Scientist: The starting design is an 81-residue minibinder against the UPF0335 protein MexAM1_META1p2947 from Methylorubrum extorquens.

Target: MAASPAPAVDPSSVAADQLKSIIERIERLEEEKAGIAGDIKDVYAEAKANGFDVKVLRKIISLRKRDHDERQEEEAILELYLQALGMA

Starting binder: SFEEDLEEVEEGREELKEKRREAYLKAKAFGVENGLSKEEVKEAFKEIVEEANKGFDKLDDKKNEVYDAEEAREAKEEKNQ

How does it sit?

Colleague: Its two helices lie along a helical target surface. Binder helix 2 offers acidic side chains to the target's Lys41, Lys48, Lys55, Lys59 and Arg66, while helix 1 reaches the target's Ile77, Leu80 and Tyr81. All structures and binding changes here are computed predictions, not measurements.

Scientist: Each candidate swaps binder residues in the template, the best design so far. Lys17 in helix 1 forms a salt bridge with target Asp69. Give me a call on Lys17Arg: keep, cut, or indifferent?

Colleague: Indifferent; predicted binding is flat, and the template stays. Arginine rests against Asp69 without the bridge, suggesting that pairing adds little.

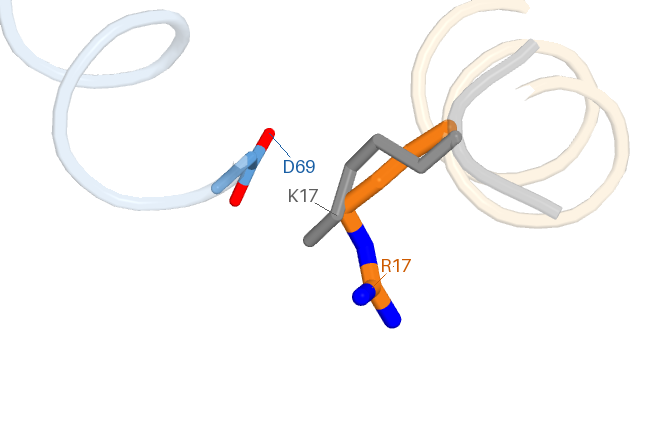
Lys17Arg beside target Asp69, with the old side chain gray, the new one orange and target residues blue. Here and below, any dashes link polar atoms that lie close in one sampled model; the description keeps to bonds found in a majority of the models.

Scientist: Take Glu10Tyr, Arg21Tyr, Asn53Asp and Asp60Gly. Glu10 pairs with target Lys65, Arg21 meets Glu73, and Asn53 grazes Arg66 and Glu70. Asp60 bridges target Lys59 and Arg66 and hydrogen-bonds to Ser62. True or false: this candidate binds less tightly than the template.

Colleague: True, far less tightly in the prediction, which cannot place the binder reliably. Glycine removes a well-connected carboxylate and favors helices poorly, but any of the swaps could contribute.

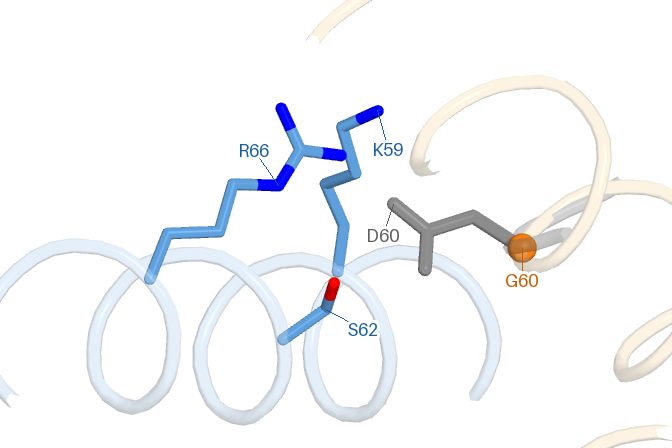
Asp60Gly near target Lys59, Ser62 and Arg66, with the variant overlaid on the earlier pose.

Scientist: Arg13 in helix 1 bridges target Asp69 but sits near the positive Lys65 and Arg66. How does Arg13Gln change affinity?

Colleague: It probably leaves it unchanged, so the template stands. Glutamine makes no lasting contact, while binder Glu10 gains a bridge to target Lys33. Lost attraction and relieved repulsion may cancel.

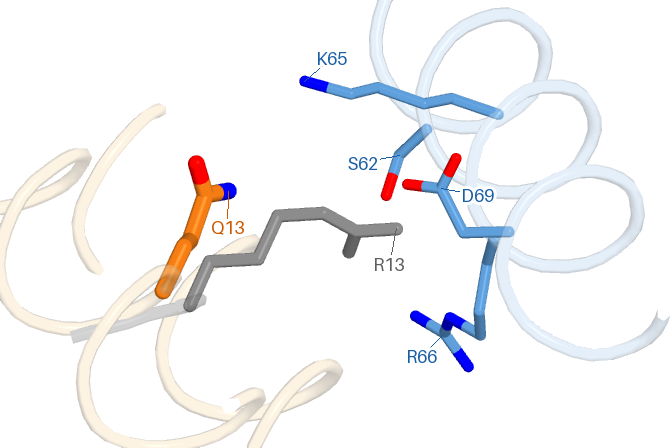
Arg13Gln with target Ser62, Lys65, Arg66 and Asp69.

Scientist: Binder Lys28 lies against target Tyr81, Phe56 against Arg66 and Lys63 against Arg58, while Glu74 pairs with Lys41. I'm curious whether Lys28Tyr, Phe56Met, Lys63Trp and Glu74Arg leave the target bound more firmly.

Colleague: No, much less firmly, the model says, and no dependable pose emerges. Arginine facing target Lys41 could repel it, though that swap isn't isolated.

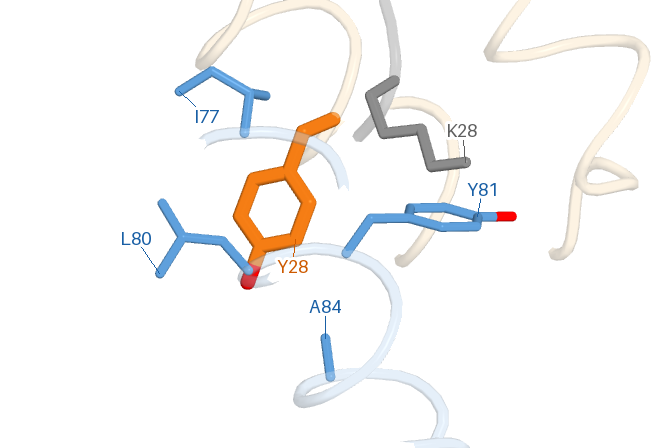
Lys28Tyr with target Ile77, Leu80, Tyr81 and Ala84.

Scientist: Binder Leu6 brushes target Ala37, Glu7 bridges Lys33, Leu25 contacts Ile77 and Leu80, and Asn53 skims Arg66 and Glu70. Will the target be bound less tightly after Leu6Val, Glu7Arg, Leu25Ile and Asn53Ser?

Colleague: Yes, less tightly, as modelled. Val6 and Ile25 lose steady contact, and Arg7 and Ser53 only graze the target. Losing a charge pair and nonpolar packing may both matter.

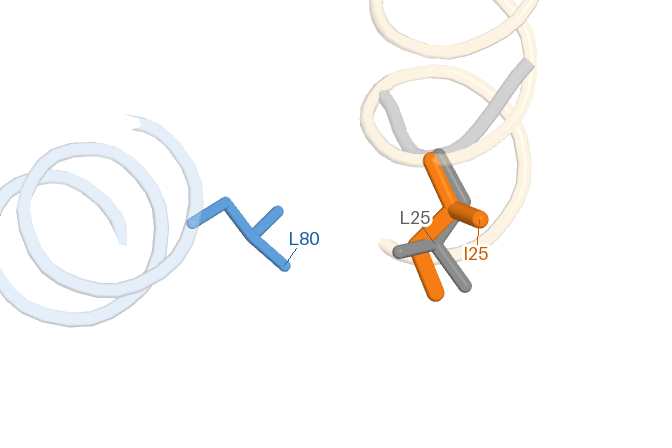
Leu25Ile near target Leu80, with the old binder overlaid on the new pose.

Scientist: Binder Glu3 meets target Ala34, Lys28 meets Tyr81, and Val49 grazes Glu70. Asn64 touches target Lys55 and hydrogen-bonds to Arg58. True or false: Glu3Leu, Lys28Ala, Val49Phe and Asn64Asp would cost some binding.

Colleague: False; it gains predicted binding and becomes the template. Asp64 forms a salt bridge with target Arg58, Leu3 gives Ala34 a nonpolar partner, and Phe49 reaches Glu70. Ala28 makes little contact, but binder Val32 now settles against target Tyr81 and Ala84. Better charge matching and packing are plausible causes, with no single swap earning the credit.

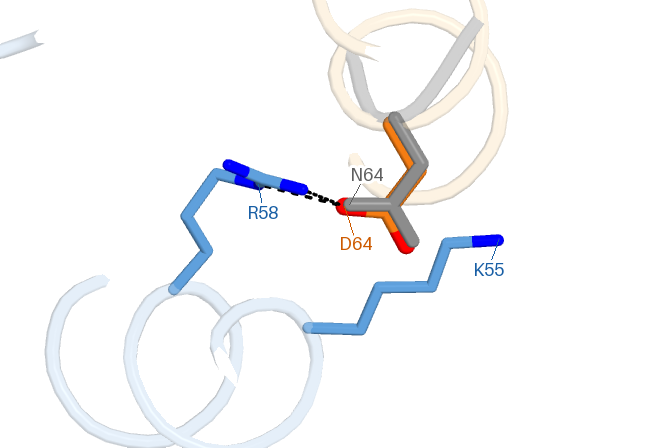
Asn64Asp with target Lys55 and Arg58.

Scientist: Now binder Leu3 touches target Ala34, Tyr24 touches Glu73, Asn53 brushes Arg66, and Asp68 bridges Lys55. Your call on Leu3Met, Tyr24Phe, Asn53Ile and Asp68Ser?

Colleague: Cut; computed binding worsens. Met3 adds target Ala37 and Phe24 shifts to Ile77, but Ser68 loses the Lys55 bridge, which may outweigh those contacts.

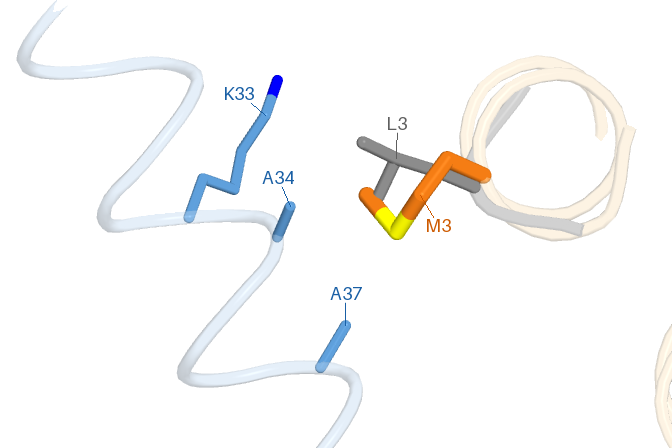
Leu3Met with target Lys33, Ala34 and Ala37.

Scientist: Lys17 still pairs with target Asp69. True or false: Lys17Ala binds less tightly than the template.

Colleague: False; it is predicted to bind more tightly, making it the new template. Alanine hardly reaches Asp69, while binder Leu25, Lys38 and Lys63 gain contacts with target Ala76, Ile77 and Arg58. As with arginine, the bridge seems dispensable. A small, helix-favoring residue may let the surfaces settle better.

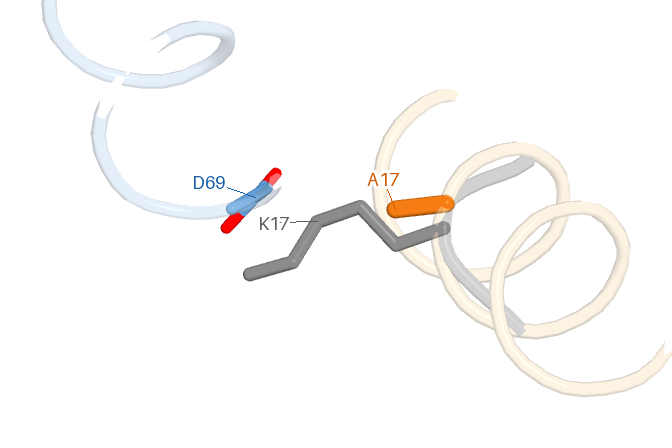
Lys17Ala beside target Asp69.

Scientist: Binder Phe2 lies on target Lys41, Glu14 has no steady partner, and Ala28 touches Ile77. In the loop, Leu36 makes a backbone hydrogen bond to target Tyr81. How do Phe2Ile, Glu14Val, Ala28Ile and Leu36Asp change affinity?

Colleague: They probably lower it sharply. Ile28 contacts target Ile77 and Tyr81, but Ile2 loses Lys41, and both the loop's hydrogen bond and Val32's contact with Tyr81 disappear. Aspartate may be ill suited beside that nonpolar patch.

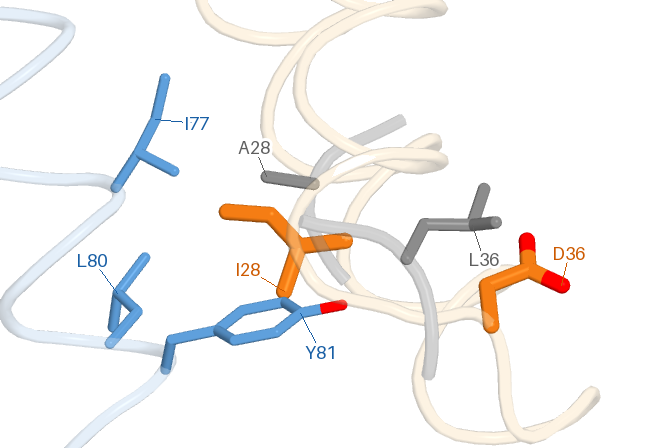
Ala28Ile and Leu36Asp with target Ile77, Leu80 and Tyr81.

Scientist: Arg13 bridges target Asp69 and leans on Lys65. Does Arg13Lys leave the target bound more firmly?

Colleague: No, less firmly in the prediction. Lysine only skims target Ser62, and binder Leu25, Ala28 and Lys38 lose contacts around target Ala76 and Ile77. Glutamine gave up the bridge harmlessly in an earlier template, so that loss alone doesn't explain it.

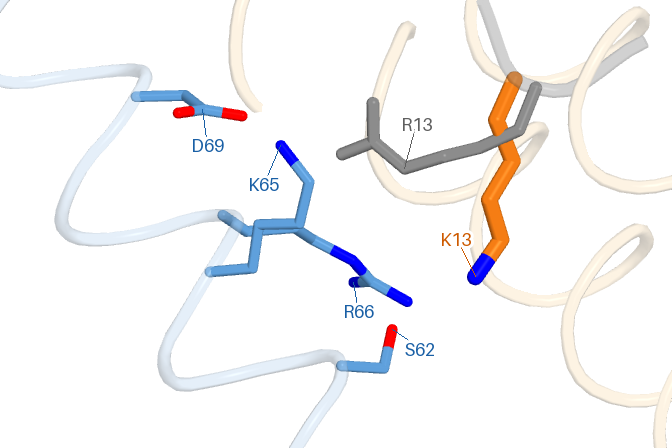
Arg13Lys with target Ser62, Lys65, Arg66 and Asp69.

Scientist: Binder Gly31 grazes target Tyr81, Asn53 and Phe56 border Arg66, and the binder's Glu70 pairs with Lys41. Will binding be looser after Gly31Ser, Asn53Asp, Phe56Leu and Glu70Arg?

Colleague: Yes, it is expected to be far looser. The first three keep similar contacts, but Arg70 puts a positive charge beside target Lys41, and binder Phe2 loses that lysine. Repulsion is a likely contributor, though the loop's bond to target Tyr81 also goes.

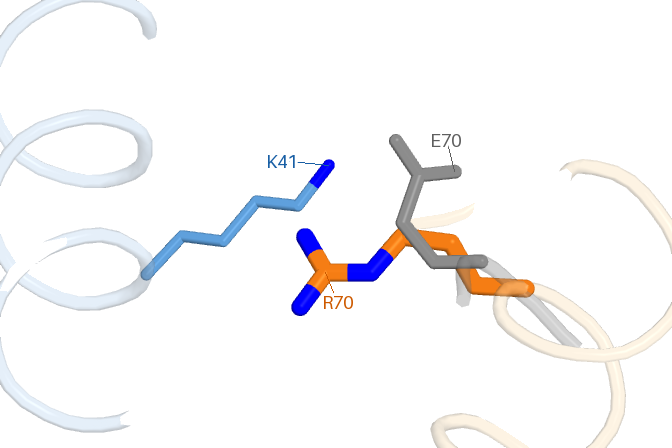
Glu70Arg beside target Lys41.

Scientist: Binder Arg13 pairs with target Asp69, Arg21 meets Glu73, Leu25 meets Ala76, and Asp68 bridges Lys55. True or false: Arg13Val, Arg21Ile, Leu25Gln and Asp68Asn would cost binding.

Colleague: True; much predicted binding is lost. Val13 and Gln25 have no steady partners, Ile21 hardly reaches target Glu73, and neutral Asn68 drops the Lys55 bridge. The damage may be shared between both helices.

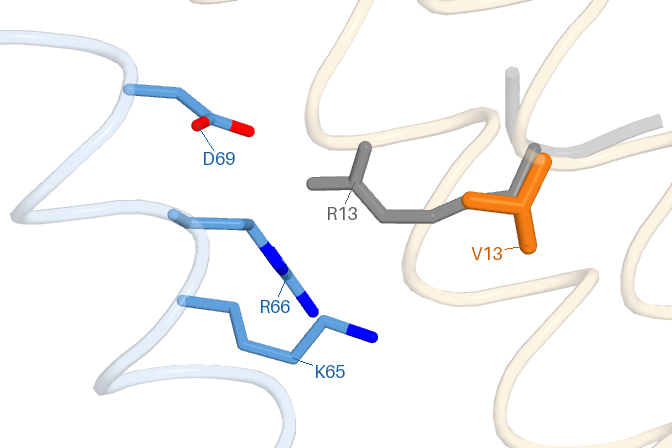
Arg13Val with target Lys65, Arg66 and Asp69.

Scientist: Binder Leu3 touches target Ala34, Tyr24 spans Glu73 and Ile77, Glu50 has no regular contact, and Asp64 bridges Arg58. Keep, cut, or indifferent on Leu3Glu, Tyr24Leu, Glu50Lys and Asp64Gln?

Colleague: Cut; modelled binding worsens greatly. Leu24 keeps both partners, but Gln64 loses the bridge, Glu3 leaves target Ala34, and neighboring Phe2 and Glu7 lose their contacts. The start of helix 1 appears to loosen.

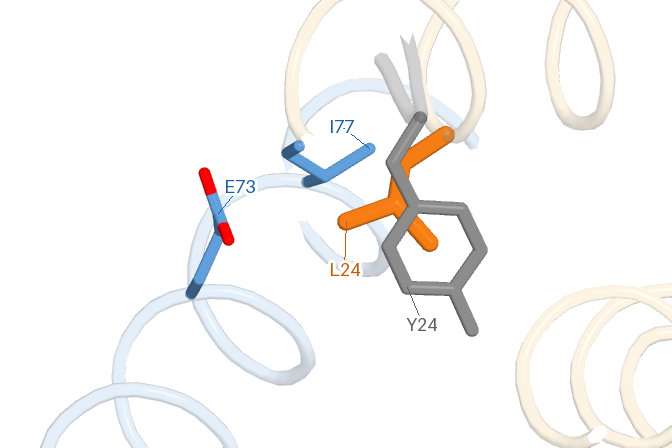
Tyr24Leu with target Glu73 and Ile77.

Scientist: Binder Arg13 meets target Asp69 and Lys65, Tyr24 meets Glu73 and Ile77, and Glu15 and Gly55 lack steady contacts. True or false: Arg13Lys, Glu15Ala, Tyr24Met and Gly55Glu together bind less tightly.

Colleague: False; the prediction is tighter binding, and this becomes the template. Met24 touches target Glu73, Glu74 and Ile77, while binder Val32 gains Ala84 and Leu85. Lys13 only grazes target Ser62 and hurt alone, so the gain presumably involves the others. Flexible methionine may fit better, and Ala15 and Glu55 may steady their helices without touching the target.

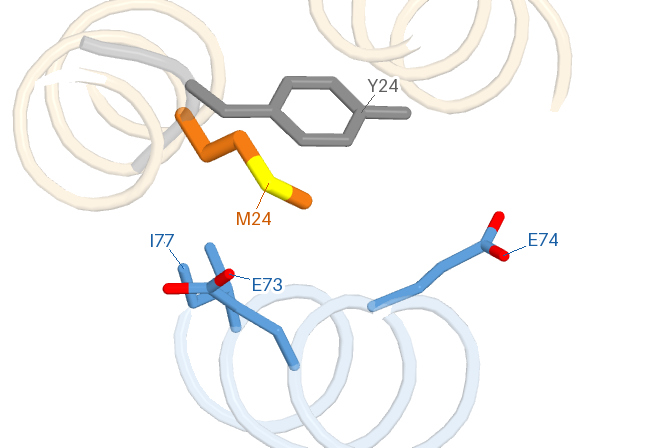
Tyr24Met with target Glu73, Glu74 and Ile77.

Scientist: Val41 in binder helix 2 rests on target Tyr81. How does Val41Ile change affinity?

Colleague: It probably lowers it. Isoleucine contacts target Leu78 instead, and the backbone hydrogen bonds from binder Leu36 and Lys38 to Tyr81 vanish. One extra carbon may be enough to disturb this snug corner.

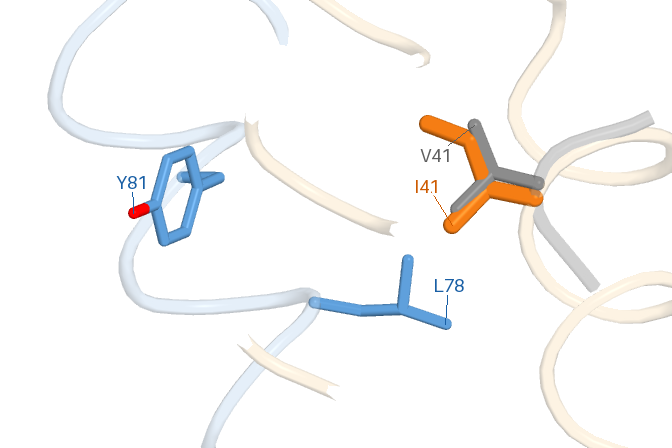
Val41Ile with target Leu78 and Tyr81.

Scientist: Tyr67, also in helix 2, lies against target Tyr44 and Arg58. I'd like your view on whether Tyr67Glu binds more firmly.

Colleague: No, less firmly, by the prediction. Glutamate touches Arg58 without a salt bridge and loses Tyr44, while binder Phe2, Leu3 and Glu70 lose their partners. The ring seems to support this whole end of the interface.

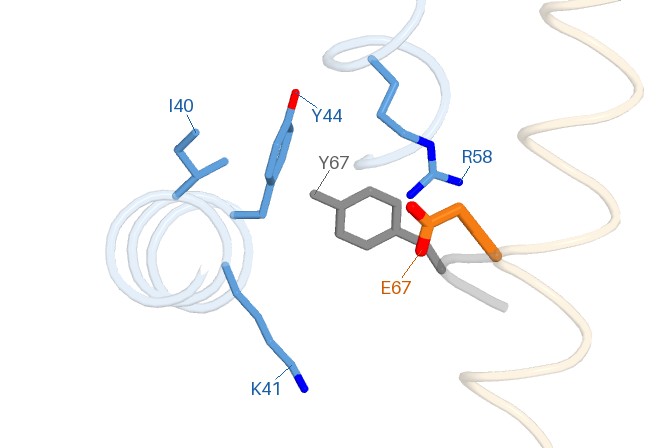
Tyr67Glu with target Ile40, Lys41, Tyr44 and Arg58.

Scientist: Which design comes out best overall?

Colleague: The template carrying Glu3Leu, Arg13Lys, Glu15Ala, Lys17Ala, Tyr24Met, Lys28Ala, Val49Phe, Gly55Glu and Asn64Asp. Its predicted binding is far better than the start's, with a confidently modelled interface.

Final binder: SFLEDLEEVEEGKEALAEKRREAMLKAAAFGVENGLSKEEVKEAFKEIFEEANKEFDKLDDKKDEVYDAEEAREAKEEKNQ

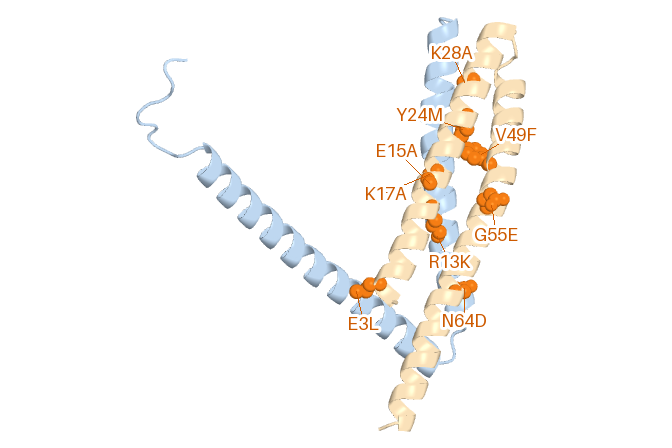
The final complex, with the target pale blue, the binder pale orange and side chains that differ from the start as orange spheres.

Scientist: So what does this target want?

Colleague: The predictions favor acidic side chains along binder helix 2: positions 57 and 60 for target Lys59 and Arg66, 64 for Arg58, 68 for Lys55, 71 for Lys48, and 70 and 74 for Lys41. They also favor nonpolar binder residues, Met24, Leu25, Val32, Val41 and Phe45, around target Ile77, Leu78 and Tyr81, with the loop's backbone bonded to Tyr81. At the other end, binder Phe2, Leu3 and aromatic Tyr67 cover target Lys41, Ala34 and Tyr44.

Single swaps support alanine at binder position 17, valine at 41 and tyrosine at 67; the other preferences rest on grouped swaps or modelled contacts. The predictions argue against neutralizing or reversing those acids, crowding target Tyr81, or trading the ring at 67 for an acid.